User: What chemical problem does this site on the glycine cleavage system H protein from Actinomycetes pose for a minibinder?

Target: MSVPRHLRYTWDHEWLVVHEGNATVGITAFAAQALGDVVNLRLPEVGTWVEAGESCGEIESLTAVSGLYAPASGRVLEVNTALADDPGAVKAAPYTGGWLFRLRVENIAGALSADAYAAHCAHTQGDRR

Starting binder: MTKEEKEKIMEKLIKEFLEIYKSDDDDEKMTIAHARVLDFAVENPEEQKDLMKRLPEELEKLQ

The two are predicted to dock like this:
Amino acid sequence: MSVPRHLRYTWDHEWLVVHEGNATVGITAFAAQALGDVVNLRLPEVGTWVEAGESCGEIESLTAVSGLYAPASGRVLEVNTALADDPGAVKAAPYTGGWLFRLRVENIAGALSADAYAAHCAHTQGDRR
Amino acid sequence: MTKEEKEKIMEKLIKEFLEIYKSDDDDEKMTIAHARVLDFAVENPEEQKDLMKRLPEELEKLQ
Repeated sequence: MSVPRHLRYTWDHEWLVVHEGNATVGITAFAAQALGDVVNLRLPEVGTWVEAGESCGEIESLTAVSGLYAPASGRVLEVNTALADDPGAVKAAPYTGGWLFRLRVENIAGALSADAYAAHCAHTQGDRR
Repeated sequence: MTKEEKEKIMEKLIKEFLEIYKSDDDDEKMTIAHARVLDFAVENPEEQKDLMKRLPEELEKLQ
């Protein structure tokens, strides 16, 4: 299970790529595998403000509904509308075609390095067993 | 920008992404390469499907 080194992560299993003040956000391969087959998404509305750490959407799989939490405060610039027709891309290509939304970043809260996020994943799996 | 010019830019972005990914020695370059691919996809909806299909396929070949 890949945890790309160049990305930043959250405790809620989200990744960010930040460039020139814009962040593109998705969920990690770990979270996508845990959710299973994604069938629906409720993404934030373009033009709205999201606050770091607060719920801004949902991801629905065949077996679960998971909250989507803003990894940074900012204004939503774009959402991945292709996922309406192909929600499975979230699991198939979580770091590329499975991107969820983009925002103009004001503040990033609690970002983890890839190593710190990988340790987080290892603890949750070990603790549950 | 013509469709042909966009396709050439897309090919260049994929090539650069793959080269940086294979070298695996500069996280900042990888961040920029990744961001450029995503920026192109957002700005060019007609080309996004092809880009987002080809890039994972090329990455799979490297494993």

Advisor: The binder has to match charged, polar and aromatic groups spread over strands and loops. Its D24 and D27 pair with target R5, and its D39 with target R102. Between those charges, binder helix 2 lies against target H6, H19, Y95 and W99, while helix 3 reaches target T96 and G97. All structures and binding outcomes here are computed predictions, not measurements. Each mutant is made from, and compared with, the baseline, meaning the best binder so far.

User: Would leaving D27Y+M30S+D39Y off the panel mean missing a better binder?

Advisor: No, predicted binding declines sharply. The substitutions remove the acids that pair binder positions 27 and 39 with target R5 and R102, and shorten the methionine lying against target H6. The mutant has no reliable placement on the target, and the blame cannot be divided among the three.

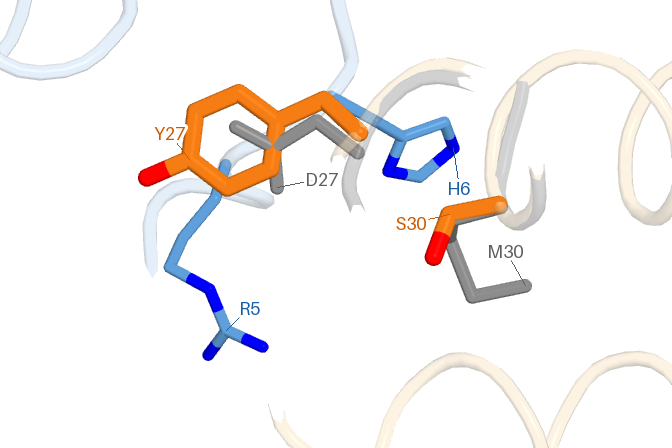
D27Y and M30S beside target R5 and H6, with old side chains gray, new ones orange and target residues blue. Only one of the repeated predictions is pictured each time, with dashes for its possible hydrogen bonds; only those that persist from model to model count as bonds in the text.

User: Does M30R strengthen or weaken the complex?

Advisor: It weakens the modelled complex. Arginine still rests against target H6, as methionine does, but binder D27 loses its salt bridge to target R5. A new positive charge one helical turn away may compete for that acid.

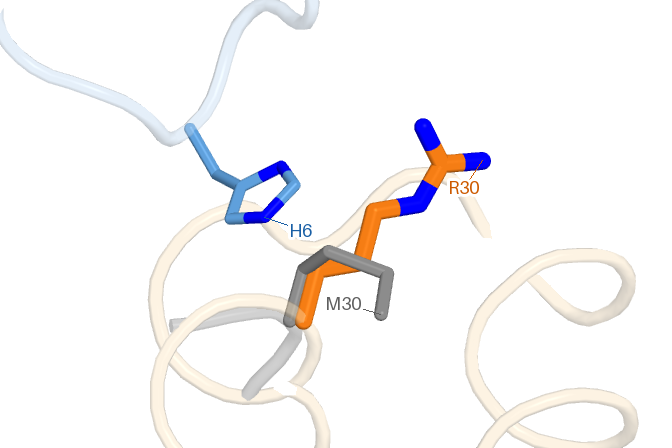
M30R beside target H6.

User: Pick the word for D24E+I32T+V42M binding: stronger or weaker?

Advisor: Weaker, by prediction. Binder position 24 loses its salt bridge and backbone hydrogen bond to target R5, position 32 now only grazes target H19, and position 42 keeps target E78 and R102 but loses W99. Any of these losses could contribute.

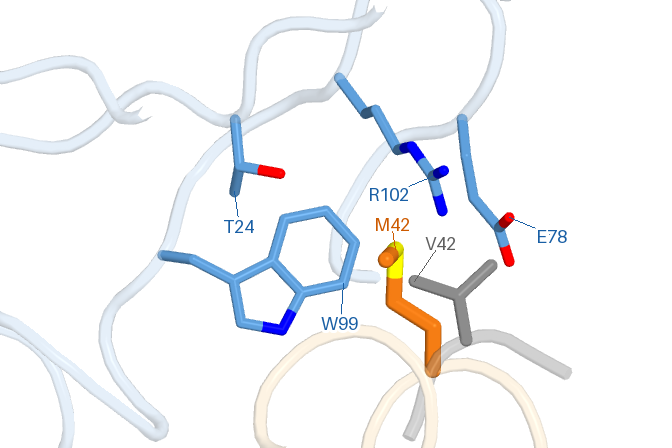
V42M with target T24, E78, W99 and R102.

User: Rate T31I: helps, hurts, or neutral?

Advisor: It helps predicted binding and enters the baseline. Threonine in helix 2 hydrogen-bonds to the backbone of target H6, whereas isoleucine packs against that residue. Nonpolar contact may be worth more here than a hydrogen bond that competes with water.

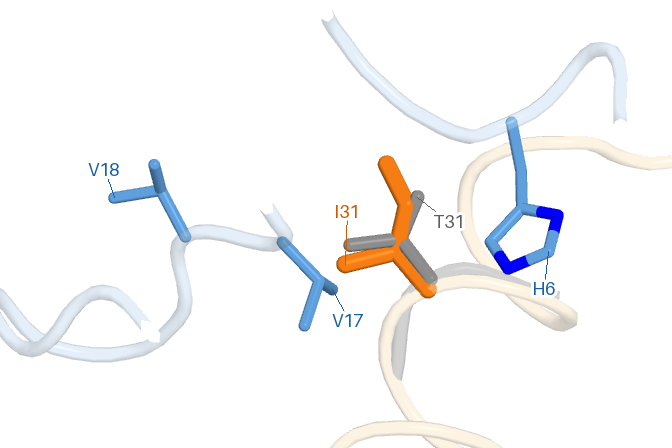
T31I with target H6, V17 and V18.

User: Is the interaction likely to be reinforced by F17Y+D24G+I31V?

Advisor: No, it is predicted to stay about as it is, so the baseline stands. The tyrosine in helix 1 only brushes target T96, the glycine gives up both bonds to target R5, and the valine touches target H6 and V17. The substitutions may each be mild, or they may offset one another.

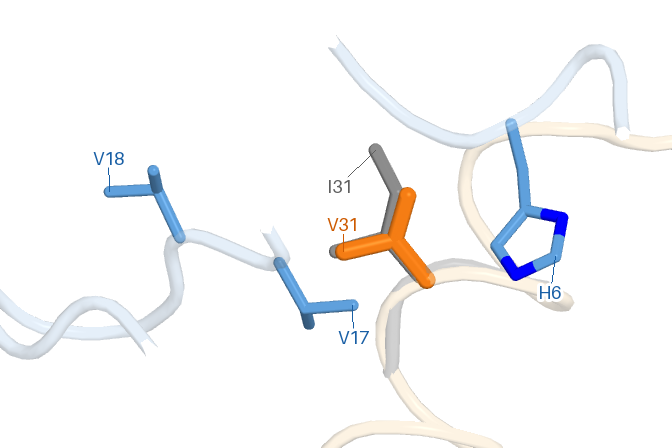
I31V with target H6, V17 and V18.

User: If I skip D26P+M30G+M52Q, do I miss a better binder?

Advisor: No, expected binding falls steeply, and no dependable bound arrangement emerges. In the baseline, binder D26 skims target R5, M30 meets target H6, and M52 covers target T96 and G97. Proline restricts the loop, glycine can loosen helix 2, and glutamine makes a packing residue polar, but their effects are not separated.

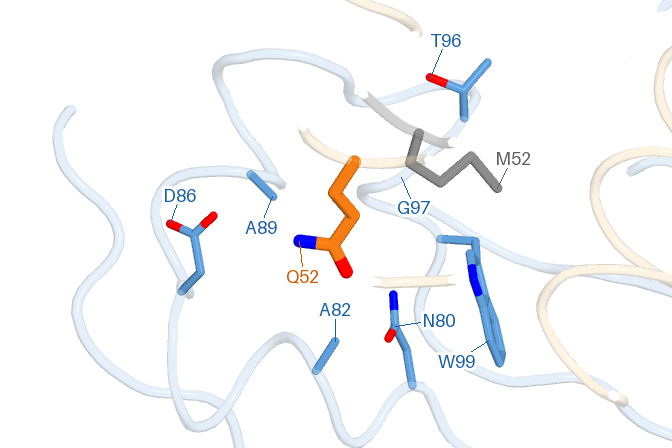
M52Q with target residues including T96, G97 and W99.

User: Does Q48S+M52F+P56D strengthen or weaken the complex?

Advisor: It strengthens the predicted complex greatly, and all three join T31I in the baseline. Along helix 3, position 48 gives up a hydrogen bond to target W99, while F52 adds packing against W99 and retains target T96 and G97. Binder D56 hydrogen-bonds to target T96, which proline hardly reaches. The broad ring and the new polar bond are both plausible contributors.

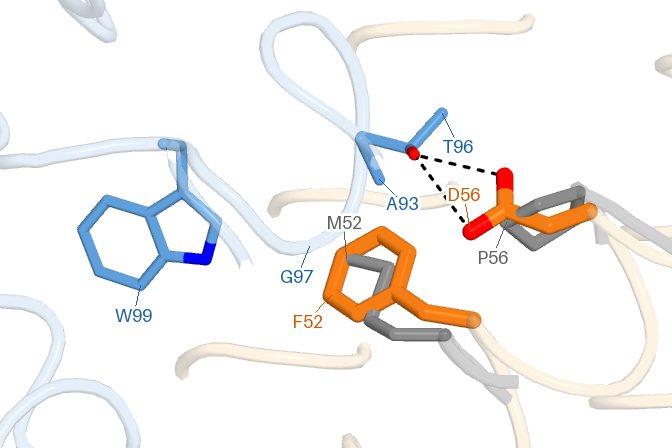
M52F and P56D with target A93, T96, G97 and W99.

User: Stronger or weaker with D24G alone?

Advisor: Neither; computed binding is about equal, and D24 stays. Glycine loses the salt bridge and backbone hydrogen bond to target R5, so these loop contacts seem dispensable, perhaps because binder D27 also pairs with that arginine.

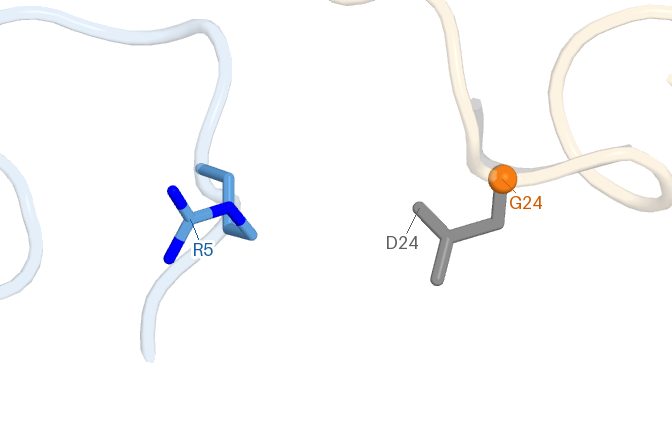
D24G beside target R5.

User: How does N44H rate: helpful, harmful, or neutral?

Advisor: Neutral in the prediction, and it is not adopted. Neither asparagine nor histidine at this binder loop position makes lasting contact with the target, which probably explains the indifference.

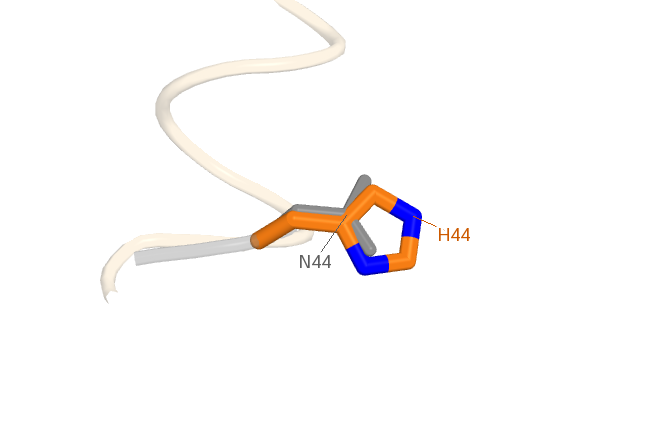
N44H, with no target residue close enough to draw.

User: Is I32V likely to reinforce the interaction?

Advisor: No, modelled binding is essentially unchanged, and I32 stays. In the current baseline this helix 2 residue only grazes target H19, and valine does likewise, so trimming one carbon appears to cost little.

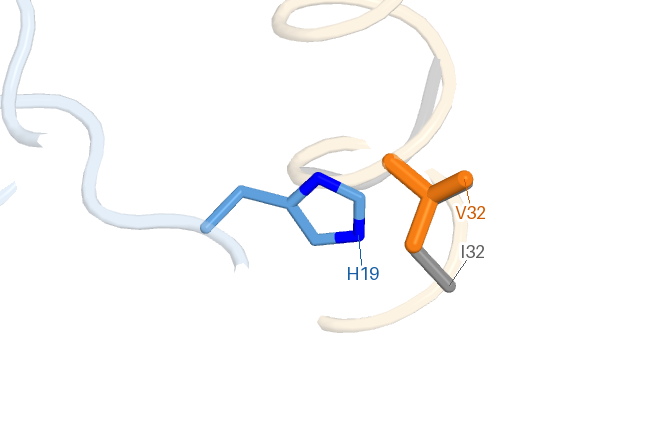
I32V beside target H19.

User: Would dropping L38I from the panel cost me a better binder?

Advisor: No, it is predicted to bind about the same, so L38 remains. Both isomers sit against target T24 and W99. Isoleucine also reaches target R102, and binder H34 picks up target V17, but the extra contacts bring no evident benefit.

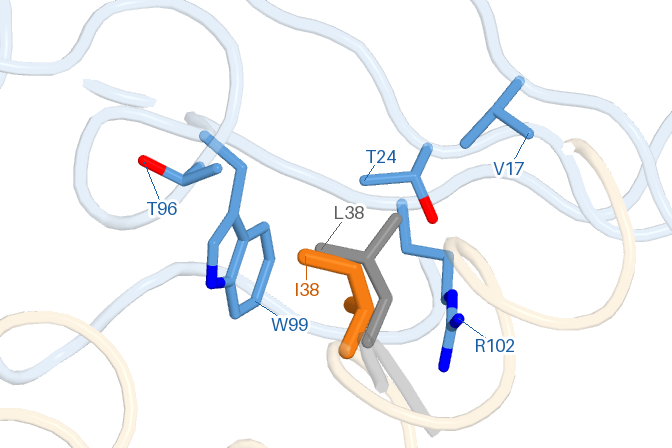
L38I with target V17, T24, T96, W99 and R102.

User: Is the complex strengthened or weakened by H34F?

Advisor: Greatly weakened, according to the prediction. This helix 2 histidine hydrogen-bonds to target H6 and the backbone of Y95 while resting against target W15. Phenylalanine contacts target W15, V17 and T96 but can make neither bond. The site therefore seems to need the ring's nitrogens, and more nonpolar contact does not compensate.

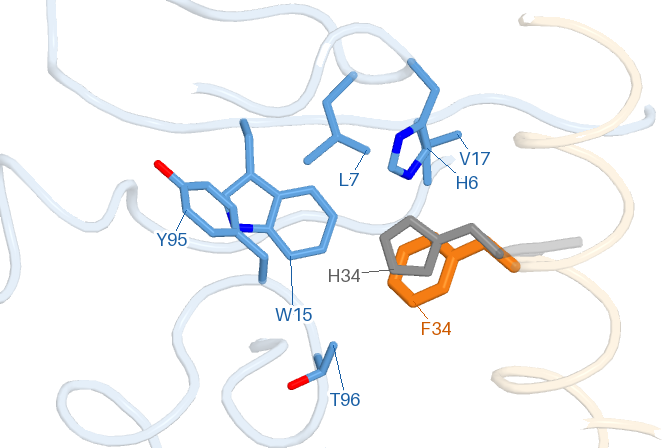
H34F with target H6, L7, W15, V17, Y95 and T96.

User: Which word fits L38G binding, stronger or weaker?

Advisor: Weaker, by a large predicted margin. Leucine lies against target T24 and W99, and the glycine mutant cannot be placed with confidence. Since isoleucine is tolerated, the likely problem is lost nonpolar bulk, possibly along with a less stable helix.

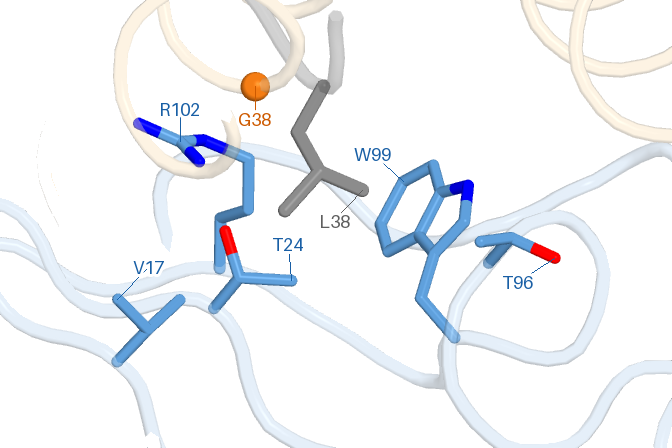
L38G with target V17, T24, T96, W99 and R102.

User: Rate D24E alone: helps, hurts, or neutral?

Advisor: Neutral for computed binding, and the baseline holds. Glutamate keeps the charge yet loses the bonds to target R5, as glycine does. This suggests that the decline with D24E+I32T+V42M involves the other substitutions, although that mutant has a different baseline.

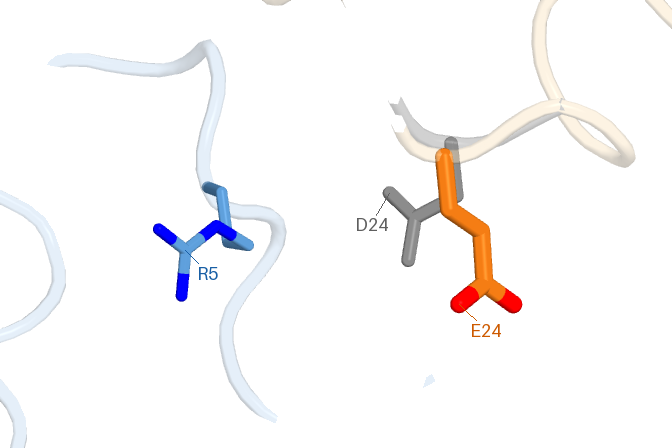
D24E beside target R5.

User: Should I expect D24W+D26E+D27Y to reinforce the interaction?

Advisor: No, it is predicted to be severely undermined. Binder W24 leans on target R5, and E26 loses a marginal contact with it. Binder Y27 touches and hydrogen-bonds to R5 but leaves target H6. Both salt bridges to R5 are gone. Since position 24 can lose its own without harm, losing the acid at 27 too is a reasonable suspect, though the added bulk may also matter.

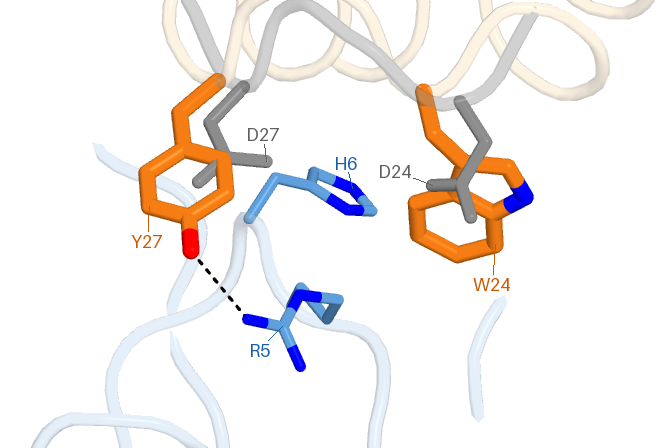
D27Y and D24W with target R5 and H6.

User: Would omitting E19D+E28D+L38I mean overlooking a better binder?

Advisor: No, expected binding is about level, and none is kept. Binder positions 19 and 28, in helices 1 and 2, have no persistent target contact before or after shortening. Isoleucine again keeps target T24 and W99 and adds R102, much as it does alone.

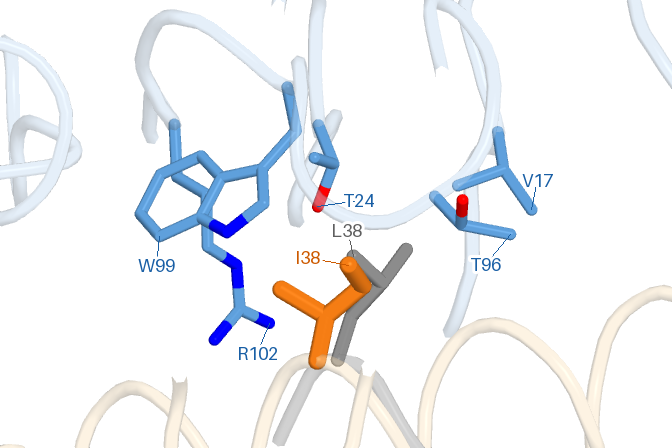
L38I among target V17, T24, T96, W99 and R102.

User: Does F52T strengthen or weaken the complex?

Advisor: It weakens the predicted complex, so F52 stays. Threonine keeps target T96 and G97 but no longer reaches W99. New contacts elsewhere, including a salt bridge from binder K49 to target D86, do not make up the difference. This supports a role for phenylalanine's packing against the tryptophan.

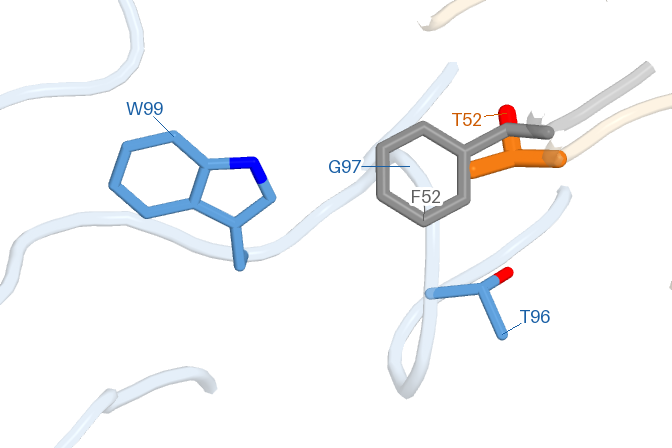
F52T with target T96, G97 and W99.

User: Which design comes out best overall?

Advisor: The one carrying T31I+Q48S+M52F+P56D. It is predicted to bind far better than the starting binder, with a confidently modelled interface.

Its sequence: MTKEEKEKIMEKLIKEFLEIYKSDDDDEKMIIAHARVLDFAVENPEESKDLFKRLDEELEKLQ

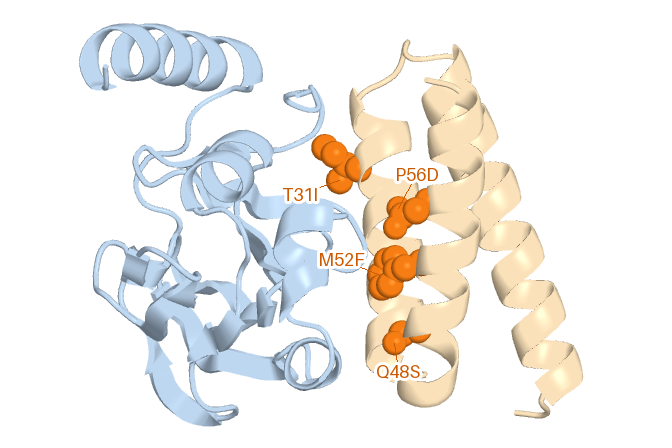
The whole final complex, with the target pale blue, the binder pale orange and side chains that differ from the start as orange spheres.

User: What does this target want from a binder?

Advisor: The predictions favor a helix 2 that combines nonpolar packing with well-placed polar groups. That means isoleucine at 31 against target H6 and V17, histidine at 34 bonding to target H6 and the Y95 backbone, and leucine or isoleucine at 38 against target T24 and W99. Methionine suits position 30 better than arginine does. On helix 3, they favor phenylalanine at 52, spanning target T96, G97 and W99.

The best design also has aspartates at 27, 39 and 56, facing target R5, R102 and T96 respectively, and valine at 42 against target E78 and W99, but the evidence for these comes only from combined substitutions. Binder positions 24, 32 and 44 tolerate the single substitutions tried.

The predictions argue against a positive charge at 30, a ring that cannot hydrogen-bond at 34, glycine at 38 and a small polar side chain at 52. More tentatively, they argue against leaving target R5 without an acidic partner.